# Designing a minibinder against a DUF192 domain-containing protein

The target is a DUF192 domain-containing protein from Candidatus Peregrinibacteria.

Target sequence: MLMKHSALLIGTALLLVSCGGSSQGNVAQTGLPMKLIYLISEEKEVVAPVAVELALTDEQRSRGLQFREFLPRERGMLFIFENEEPRSFWMKDTLIPLDIIFFNGSGSYVSSASMTPCTEDPCQKYPSAGPAKYALEVVAGFTEQVGVGEGWKMAF

Starting minibinder sequence: MRERVLAAAARFLERTPERLLETGESDDQDRRIFRSSSREFLEAYRAYKAEEGEVPPALRYFLRFIESLVSMQGEAFAELRRELAEASR

Here is the predicted structure of the unmutated complex.
């Protein structure tokens, strides 16, 4: 006798996954894929390579660099979104100051901001100045030191 | 002299396999190419610094970028890591 109610139990199992995933602890995420990206200014004839961890899923992007105590200047996290839309980031549970750099779907610079750790609710929001498909987080001061701004592009 | 060090940087980027970013994924040939390309840049960087005295920020950044990648490779690269750290001072 085939149990036609088995399909309903499968649907219930999917709900159990949602209910069971609530606690993650105060630990930085690891094991993300890594890639080299290049920040390019044709006007200044500069190429700055960055070794990035890729945040590709909602969970990876939500977790970001939370609980990291150190990030080398030549490293970063690249947030890749499925769509090109206005973005808004915050520094909840983020222990080190960061710069964020937004790029659109063609890899062109959109905007950047310096961000400080959030110590009291509500956390400040750091919006992109326009639609972005990519957001790059690096240590604070990187953007000014390297000179990233209008006219720059990101490439793989 | 500037052209030499920039050419070494370009060759480094052309030849460095991304598998070096993932622990345990590179083979012996990948590591040999990476070591050789890193030393080419380091030698050009040292020559530039010795002749010019001061190194542009972009070249200093590139040296630290190589050092960061070398630091991911473990004990087999310890000597190169020390040489890169010395040169960046």
């Amino acid at each position: 006798m085939l149990m036609k109610h088995s399909a309903l139990l499968i649907g219930t199992a999917l709900l159990l996954v949602s209910c069971g995933g609530s606690s993650q602890g105060n630990v930085a995420q690891t094991g993300l894929p890594m890639k080299l990206i290049y920040l390019i200014s044709e006007e200044k004839e500069v190429v700055a390579p960055v070794a990035v961890e890729l945040a590709l899923t909602d969970e990876q992007r939500s977790r970001g660099l939370q609980f990291r105590e150190f990030l080398p200047r030549e490293r970063g996290m690249l947030f890749i979104f499925e769509n090109e839309e206005p973005r808004s980031f915050w520094m909840k549970d983020t222990l080190i100051p960061l710069d964020i750099i937004f790029f659109n779907g063609s890899g062109s610079y959109v905007s950047s901001a310096s961000m400080t750790p959030c110590t009291e609710d509500p956390c400040q929001k750091y919006p992109s100045a326009g639609p972005a498909k990519y957001a790059l987080e690096v240590v604070a001061g990187f953007t000014e030191q390297v000179g990233v701004g209008e006219g720059w592009k990101m490439a793989f | 002299m500037r052209e030499r060090v920039l050419a070494a940087a370009a060759r480094f980027l052309e030849r460095t396999p991304e598998r070096l970013l993932e622990t345990g994924e590179s083979d012996d040939q990948d590591r040999r190419i990476f070591r050789s390309s890193s030393r080419e840049f380091l030698e050009a960087y040292r020559a530039y610094k010795a002749e010019e005295g001061e190194v542009p920020p972009a070249l200093r950044y590139f040296l630290r970028f190589i050092e960061s990648l070398v630091s991911m490779q473990g004990e087999a690269f310890a000597e190169l890591r020390r040489e890169l750290a010395e040169a960046s001072r």

All structures and binding outcomes described here are computed predictions, and none has been measured.

## The strands around target Y38 and P49

Round 1 applies L13->R to the starting design, and predicted affinity increases. The leucine, in the binder's first helix, packs against target Y38 and P49; the arginine keeps only Y38. Elsewhere, binder L6, Y61 and F62 gain contacts with target E45, R73 and V47, respectively, while binder R64, S68 and M72 loosen from target E74 and R75. Arginine's long aliphatic stem can lie against an aromatic ring, but the benefit may come from the wider adjustment. This variant becomes the incumbent, the best design so far and the basis for the next substitution.

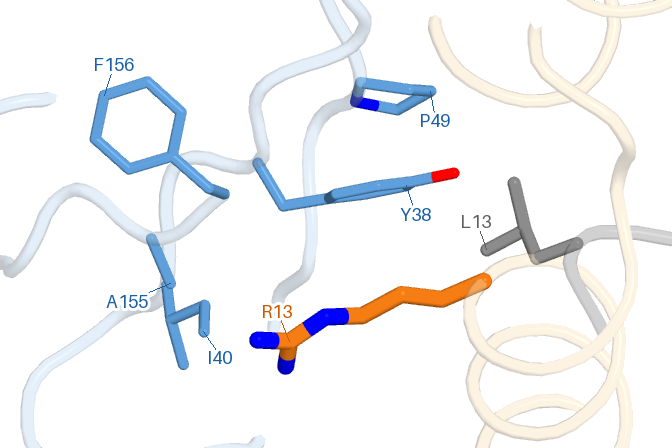
L13->R near target Y38, I40 and P49, with the old side chain in gray, the new one in orange and target residues in blue. Dashes in these pictures mark polar contacts in a single prediction; some don't hold up in repeat predictions, and the text doesn't count them.

Round 2 tests F62->V in the fourth helix, which is expected to hurt greatly. The phenylalanine rests on target V47 and P49, whereas valine only grazes them, and new contacts from binder R13 to target Y38 and V47 do not compensate. Valine is probably too short to cover this nonpolar patch, and its branched side chain is also less suited to a helix. The incumbent keeps F62.

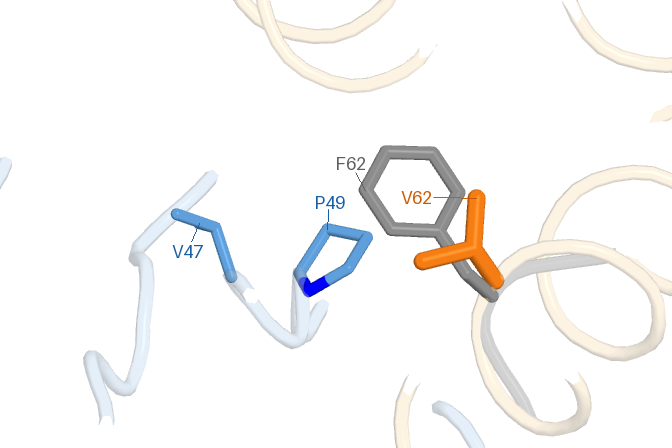
F62->V beside target V47 and P49.

## The flanks at target R75 and Q145

In round 3, L59->F + M72->E is computed to be favorable. Binder M72 only brushes target R75, but glutamate forms a salt bridge with it, and binder S68 regains its hydrogen bond to the same arginine. F59 makes a marginal contact with target E45 where leucine had no steady partner. Charge pairing is the more evident explanation, although the two substitutions are not tested separately. Both enter the incumbent.

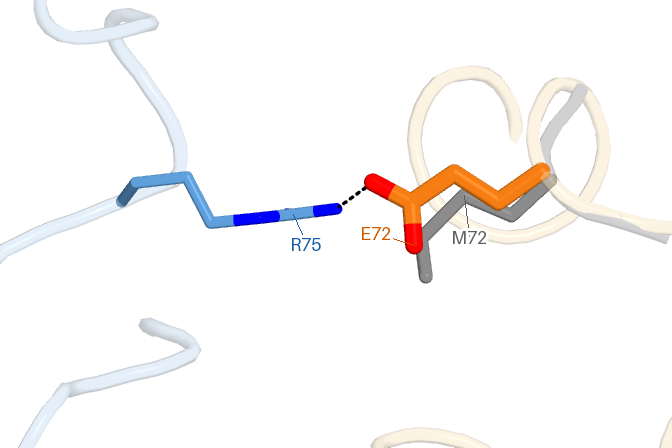
M72->E beside target R75.

Round 4 introduces F12->I + P57->N, and the design is less likely to bind, by the model. Before and after, binder position 12 only skims target Y38, and position 57 only skims target Q145. The losses lie elsewhere: binder F65 leaves target A51, and binder S68 loses its bond to target R75. Altered helix packing could be responsible, but the local contacts do not explain the result. The pair is dropped.

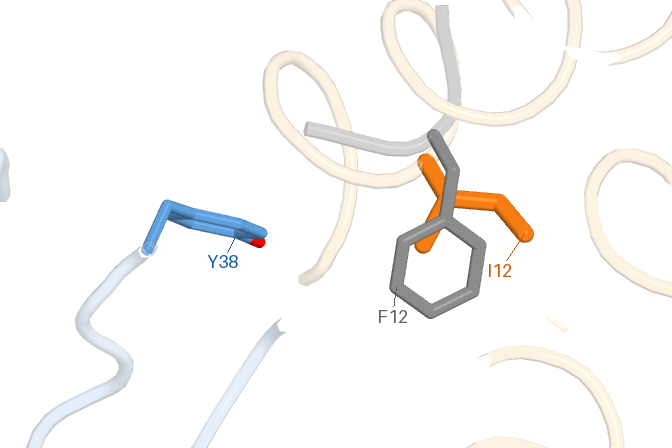
F12->I near target Y38.

## Target M34 to L36 and the neighboring strand

With L21->E + F62->Y in round 5, predicted affinity decreases. Binder L21, in the second helix, packs along target M34, K35 and L36, while glutamate retains only a faint contact with M34. Tyrosine at 62 still covers target V47 and P49. The binder shifts on the target, and its L6 loses target E45. Placing a charge on a largely nonpolar contact is a plausible cause, though the added hydroxyl at 62 may contribute. The incumbent stands.

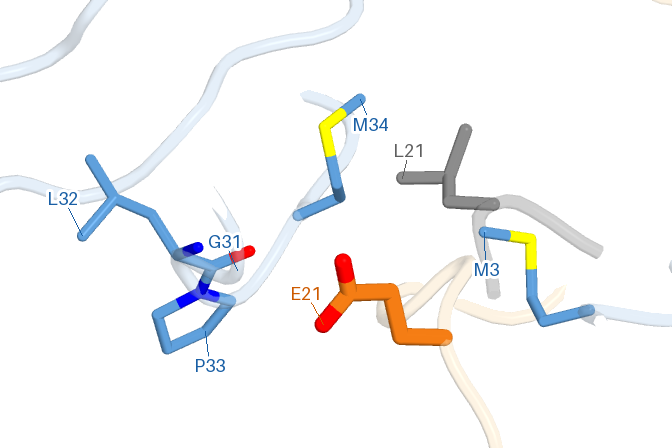
L21->E near target L32, P33 and M34, with the old binder laid onto the new pose.

Round 6 combines E18->L + L69->Y, a pair computed to be strongly unfavorable. Binder E18 forms a salt bridge with target K35; leucine cannot, and only grazes target L36. Position 69 loses its slight contact with target R75. Binder L21 also slips off target M34 and K35, and binder F65 off target A51. The second helix may need a polar attachment here, but the bulky tyrosine could also disturb the binder. Neither substitution is kept.

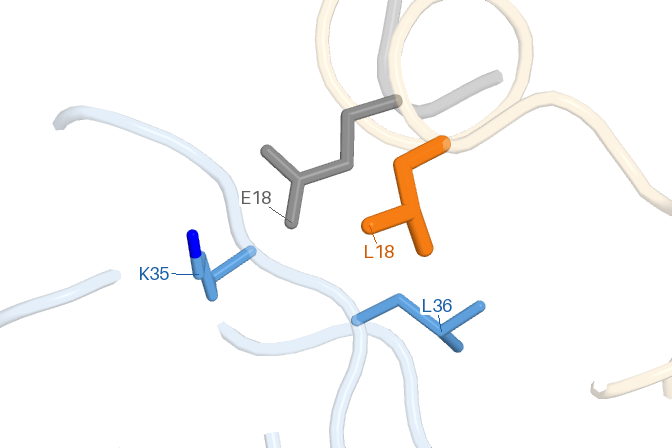
E18->L beside target K35 and L36.

Round 7 brings E22->R + F62->L, and predicted affinity decreases sharply. Arginine reaches target M34, where binder E22 had no steady contact. Leucine at 62 holds target P49 but gives up V47, and binder L6 loses target E45. The arginine's effect cannot be separated out, but the result agrees with round 2 in suggesting that position 62 needs a ring large enough to span both target residues. The incumbent is unchanged.

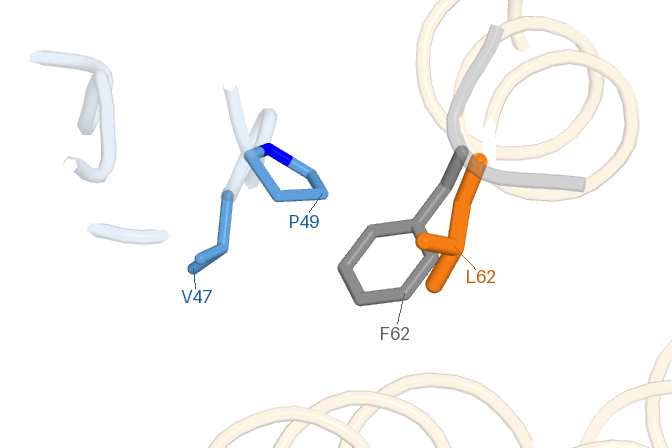
F62->L beside target V47 and P49.

## The site between target P49 and F142

Round 8 makes the single substitution Y61->H, and predicted affinity stays about the same. The tyrosine packs against target A48, P49, R73, E74, F142 and V146 and hydrogen bonds to the P49 backbone. Histidine preserves that bond and the packing on A48, E74 and F142. Binder P57 and R64 pick up target Q145 and E74, while binder S68 loses its bond to target R75. A smaller ring that can still donate a hydrogen bond appears sufficient, but the incumbent retains tyrosine.

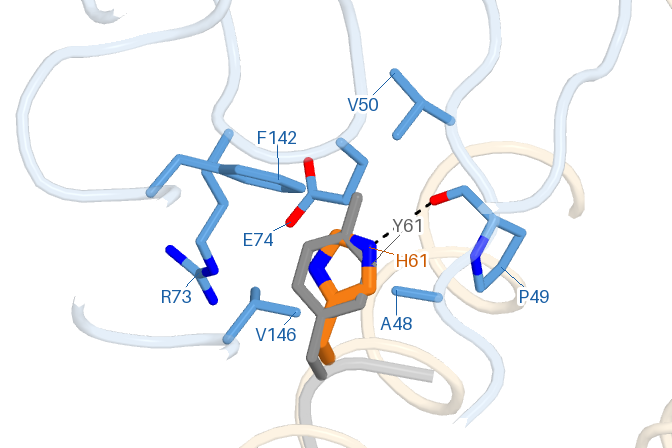
Y61->H among target A48, P49, R73, E74, F142 and V146.

In round 9, E18->R + R60->V + Y61->H is expected to help. Binder position 18 trades its salt bridge with target K35 for a hydrogen bond to the target L36 backbone. H61 keeps the bond to target P49 and most of the tyrosine's packing, and position 60 has no steady target contact in either form. Binder R2 now bonds to the target K44 backbone, and binder L6 and E22 reach target V46 and M34. Binder L21 releases target M34 and K35, and the bond from binder S68 to target R75 disappears.

Since histidine alone is neutral, the gain probably involves R18, V60 or the combination. The salt bridge to target K35 is evidently replaceable, perhaps because arginine offers another polar attachment that leucine in round 6 could not. All three substitutions join the incumbent.

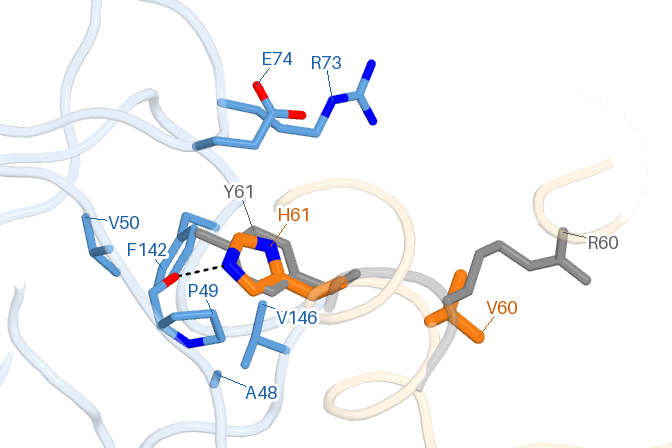
Y61->H and R60->V, with target A48, P49, E74, F142 and V146 among the residues drawn.

## The interface margins and the patch at target L36 and V50

Round 10 applies E67->A + L69->V, making the design more likely to bind, by the model. Neither position in the fourth helix has a steady target contact before or after. However, binder R18 and E22 now pack against target L36, and binder P57 against target V146. The effect seems indirect, possibly a change in how the helices settle together. This variant becomes the incumbent.

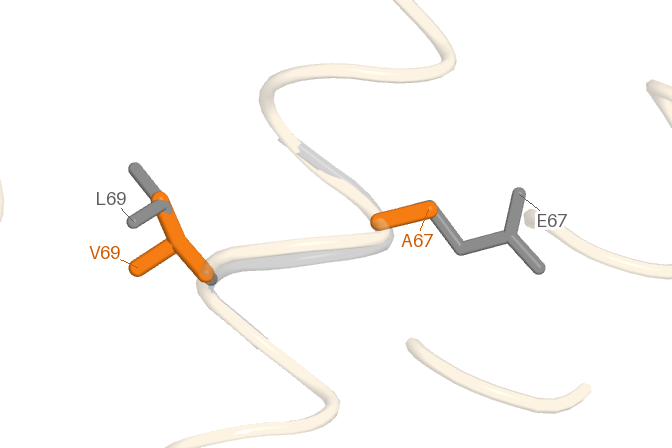
L69->V and E67->A, with no target residue close enough to be drawn.

Round 11, T16->S + A85->E, is computed to be roughly neutral. Binder position 16 lies in a loop and position 85 in the fifth helix, and neither engages the target with its old or new side chain. The incumbent stays as it is.

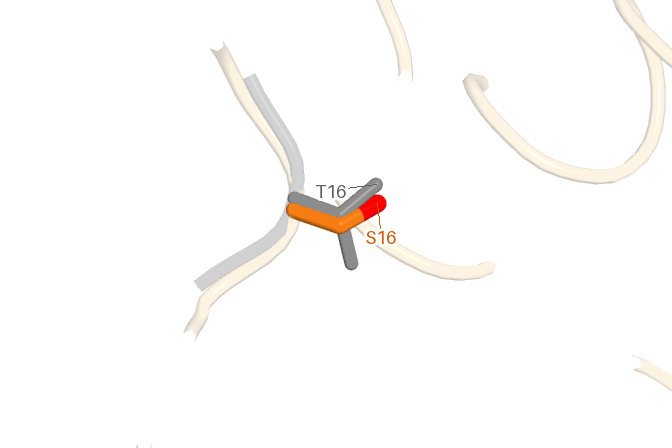
T16->S, with no target residue close enough to be drawn.

Round 12 tests A9->Y + P56->L + F65->L, and the design is far less likely to bind, by the model. In the incumbent, A9 grazes target V47, loop residue P56 rests on target V46, and F65 spreads across target L36, P49, V50, A51 and E74. The variant has no reliable predicted placement, so its contacts cannot be read. Crowding at 9, a looser loop at 56 or reduced coverage at 65 could each be responsible. All three are discarded.

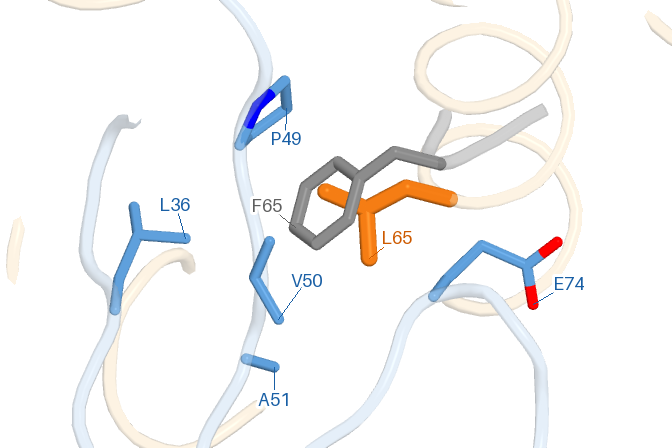
F65->L near target L36, P49, V50, A51 and E74, with the variant laid onto the earlier design's pose.

For S37->I + S71->E in round 13, predicted affinity is essentially unchanged. These positions, in the third and fourth helices, have no steady target partners in either design. Binder E22 gains a salt bridge with target K35 while binder P57 loses target V146, so an added charge pair need not mean a net gain. The incumbent keeps both serines.

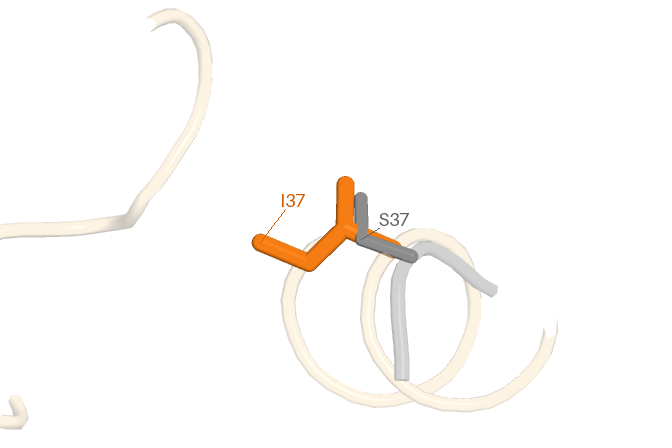
S37->I, with no target residue close enough to be drawn.

## Target V46 and the contacts along the fourth helix

Round 14 tries A58->M, which is computed to be unfavorable. Binder A58 touches target V46, and methionine extends the contact to target V47, A48 and V146. Yet binder L6 loses target V46, and binder R2 exchanges its bond to the target K44 backbone and its packing on E45 for a salt bridge with E45. The larger side chain may wedge the first helix out of its preferred position, outweighing the extra local packing. Alanine stays.

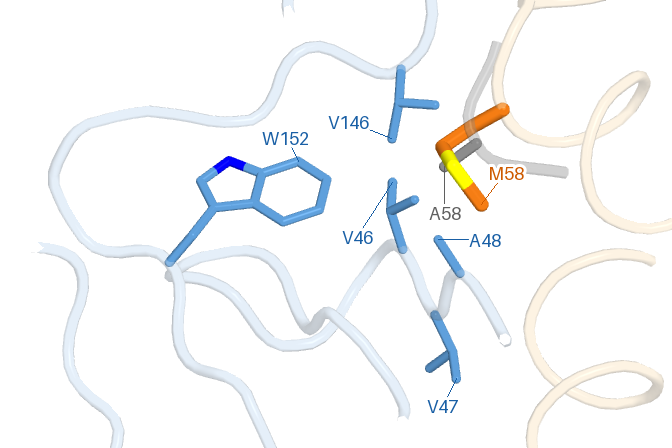
A58->M among target V46, V47, A48, V146 and W152.

In round 15, R64->K + E72->Y is expected to hurt. Binder R64 sits near the like charge of target R73, whereas lysine packs against target E74, a seemingly comfortable exchange. Tyrosine at 72, however, replaces the salt bridge to target R75 with a glancing contact, and binder P56 and P57 lose target V46 and V146. The missing charge pair is the likelier cause, consistent with round 3, though it is not isolated. The pair is set aside.

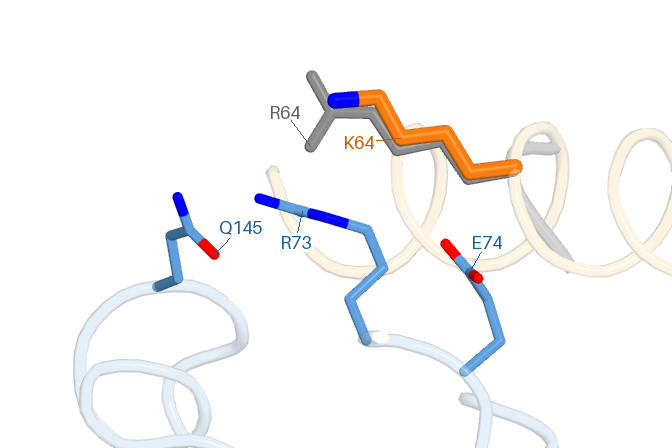
R64->K near target R73, E74 and Q145.

With R2->Q + P57->T + A58->L in round 16, predicted affinity decreases steeply. Glutamine loses the arginine's hold on the target K44 backbone and E45. Threonine trades the proline's packing on target V146 for contact with target Q145 and a hydrogen bond to its backbone. Leucine at 58 still touches target V46, but binder P56 and F59 no longer do, and binder L6 leaves target E45. As in round 14, bulk at 58 may displace its neighbors, although either other substitution could share the blame. None is carried forward.

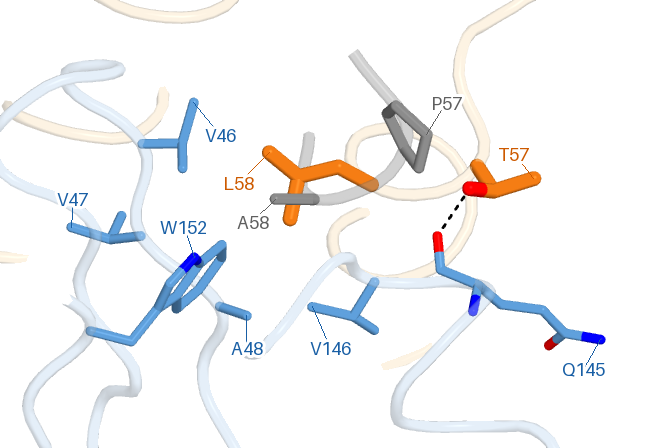
A58->L and P57->T near target V46, V47, A48, Q145 and V146.

Round 17 makes the substitution F65->R, which is expected to hurt severely. The phenylalanine covers target L36, P49, V50, A51 and E74; with arginine, the binder can no longer be placed with confidence. Although target E74 offers an opposite charge, most of this patch is nonpolar, and burying a charged group there is probably costly. The incumbent keeps F65.

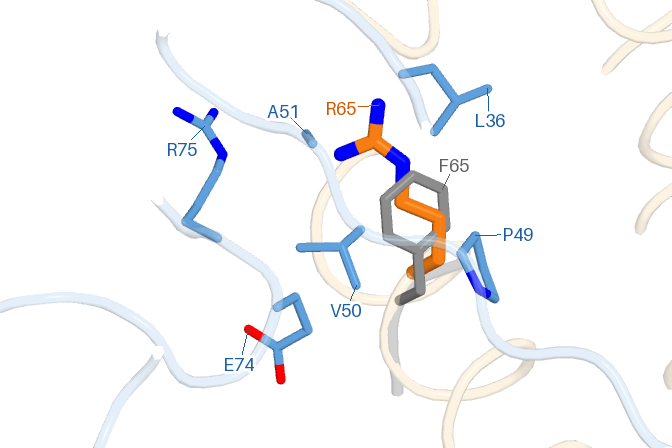
F65->R near target L36, P49, V50, A51, E74 and R75, with the variant laid onto the earlier design's pose.

Round 18 tests D28->E, and the design is about as likely to bind, by the model. The substitution preserves the charge at a site in the third helix where neither side chain makes steady contact with the target. The incumbent is retained.

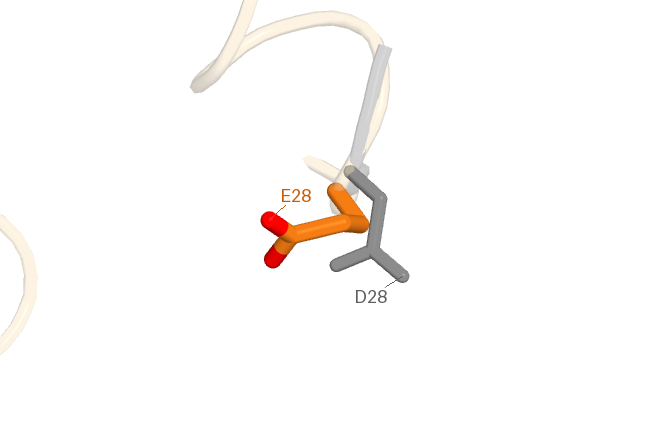
D28->E, with no target residue close enough to be drawn.

## The resulting design and the target's preferences

The best design is the one from round 10, carrying L13->R + E18->R + L59->F + R60->V + Y61->H + E67->A + L69->V + M72->E. Its interface is modelled with confidence, and its predicted affinity is far higher than that of the starting design.

Final minibinder sequence: MRERVLAAAARFRERTPRRLLETGESDDQDRRIFRSSSREFLEAYRAYKAEEGEVPPAFVHFLRFIASVVSEQGEAFAELRRELAEASR

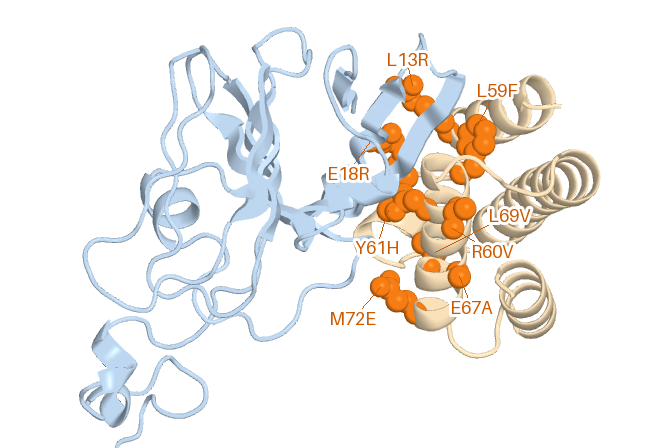
The whole final complex, with the target in pale blue, the binder in pale orange and the side chains that differ from the start as orange spheres.

The predictions favor a fourth helix that lays aromatic rings over the target's nonpolar strand surface: binder F62 on target V47 and P49, and binder F65 across target L36, P49, V50 and A51. Binder position 61 accepts tyrosine or histidine, both of which pack near target F142 and hydrogen bond to the P49 backbone. Near target V46 and V146, the favored arrangement is compact, with binder P56, P57 and a small A58.

Around this center, the predictions favor arginine at binder position 13 against target Y38 and a nonpolar L21 against target L36. They also favor polar attachments at the edges: binder R2 and R18 to the backbones of target K44 and L36, and binder E72 to target R75. Most of these edge preferences rest on combined substitutions and are less certain.

The changes the predictions most clearly argue against are a small side chain at binder position 62, a positive charge at 65 and added bulk at 58, where more local contact comes with lost contacts nearby.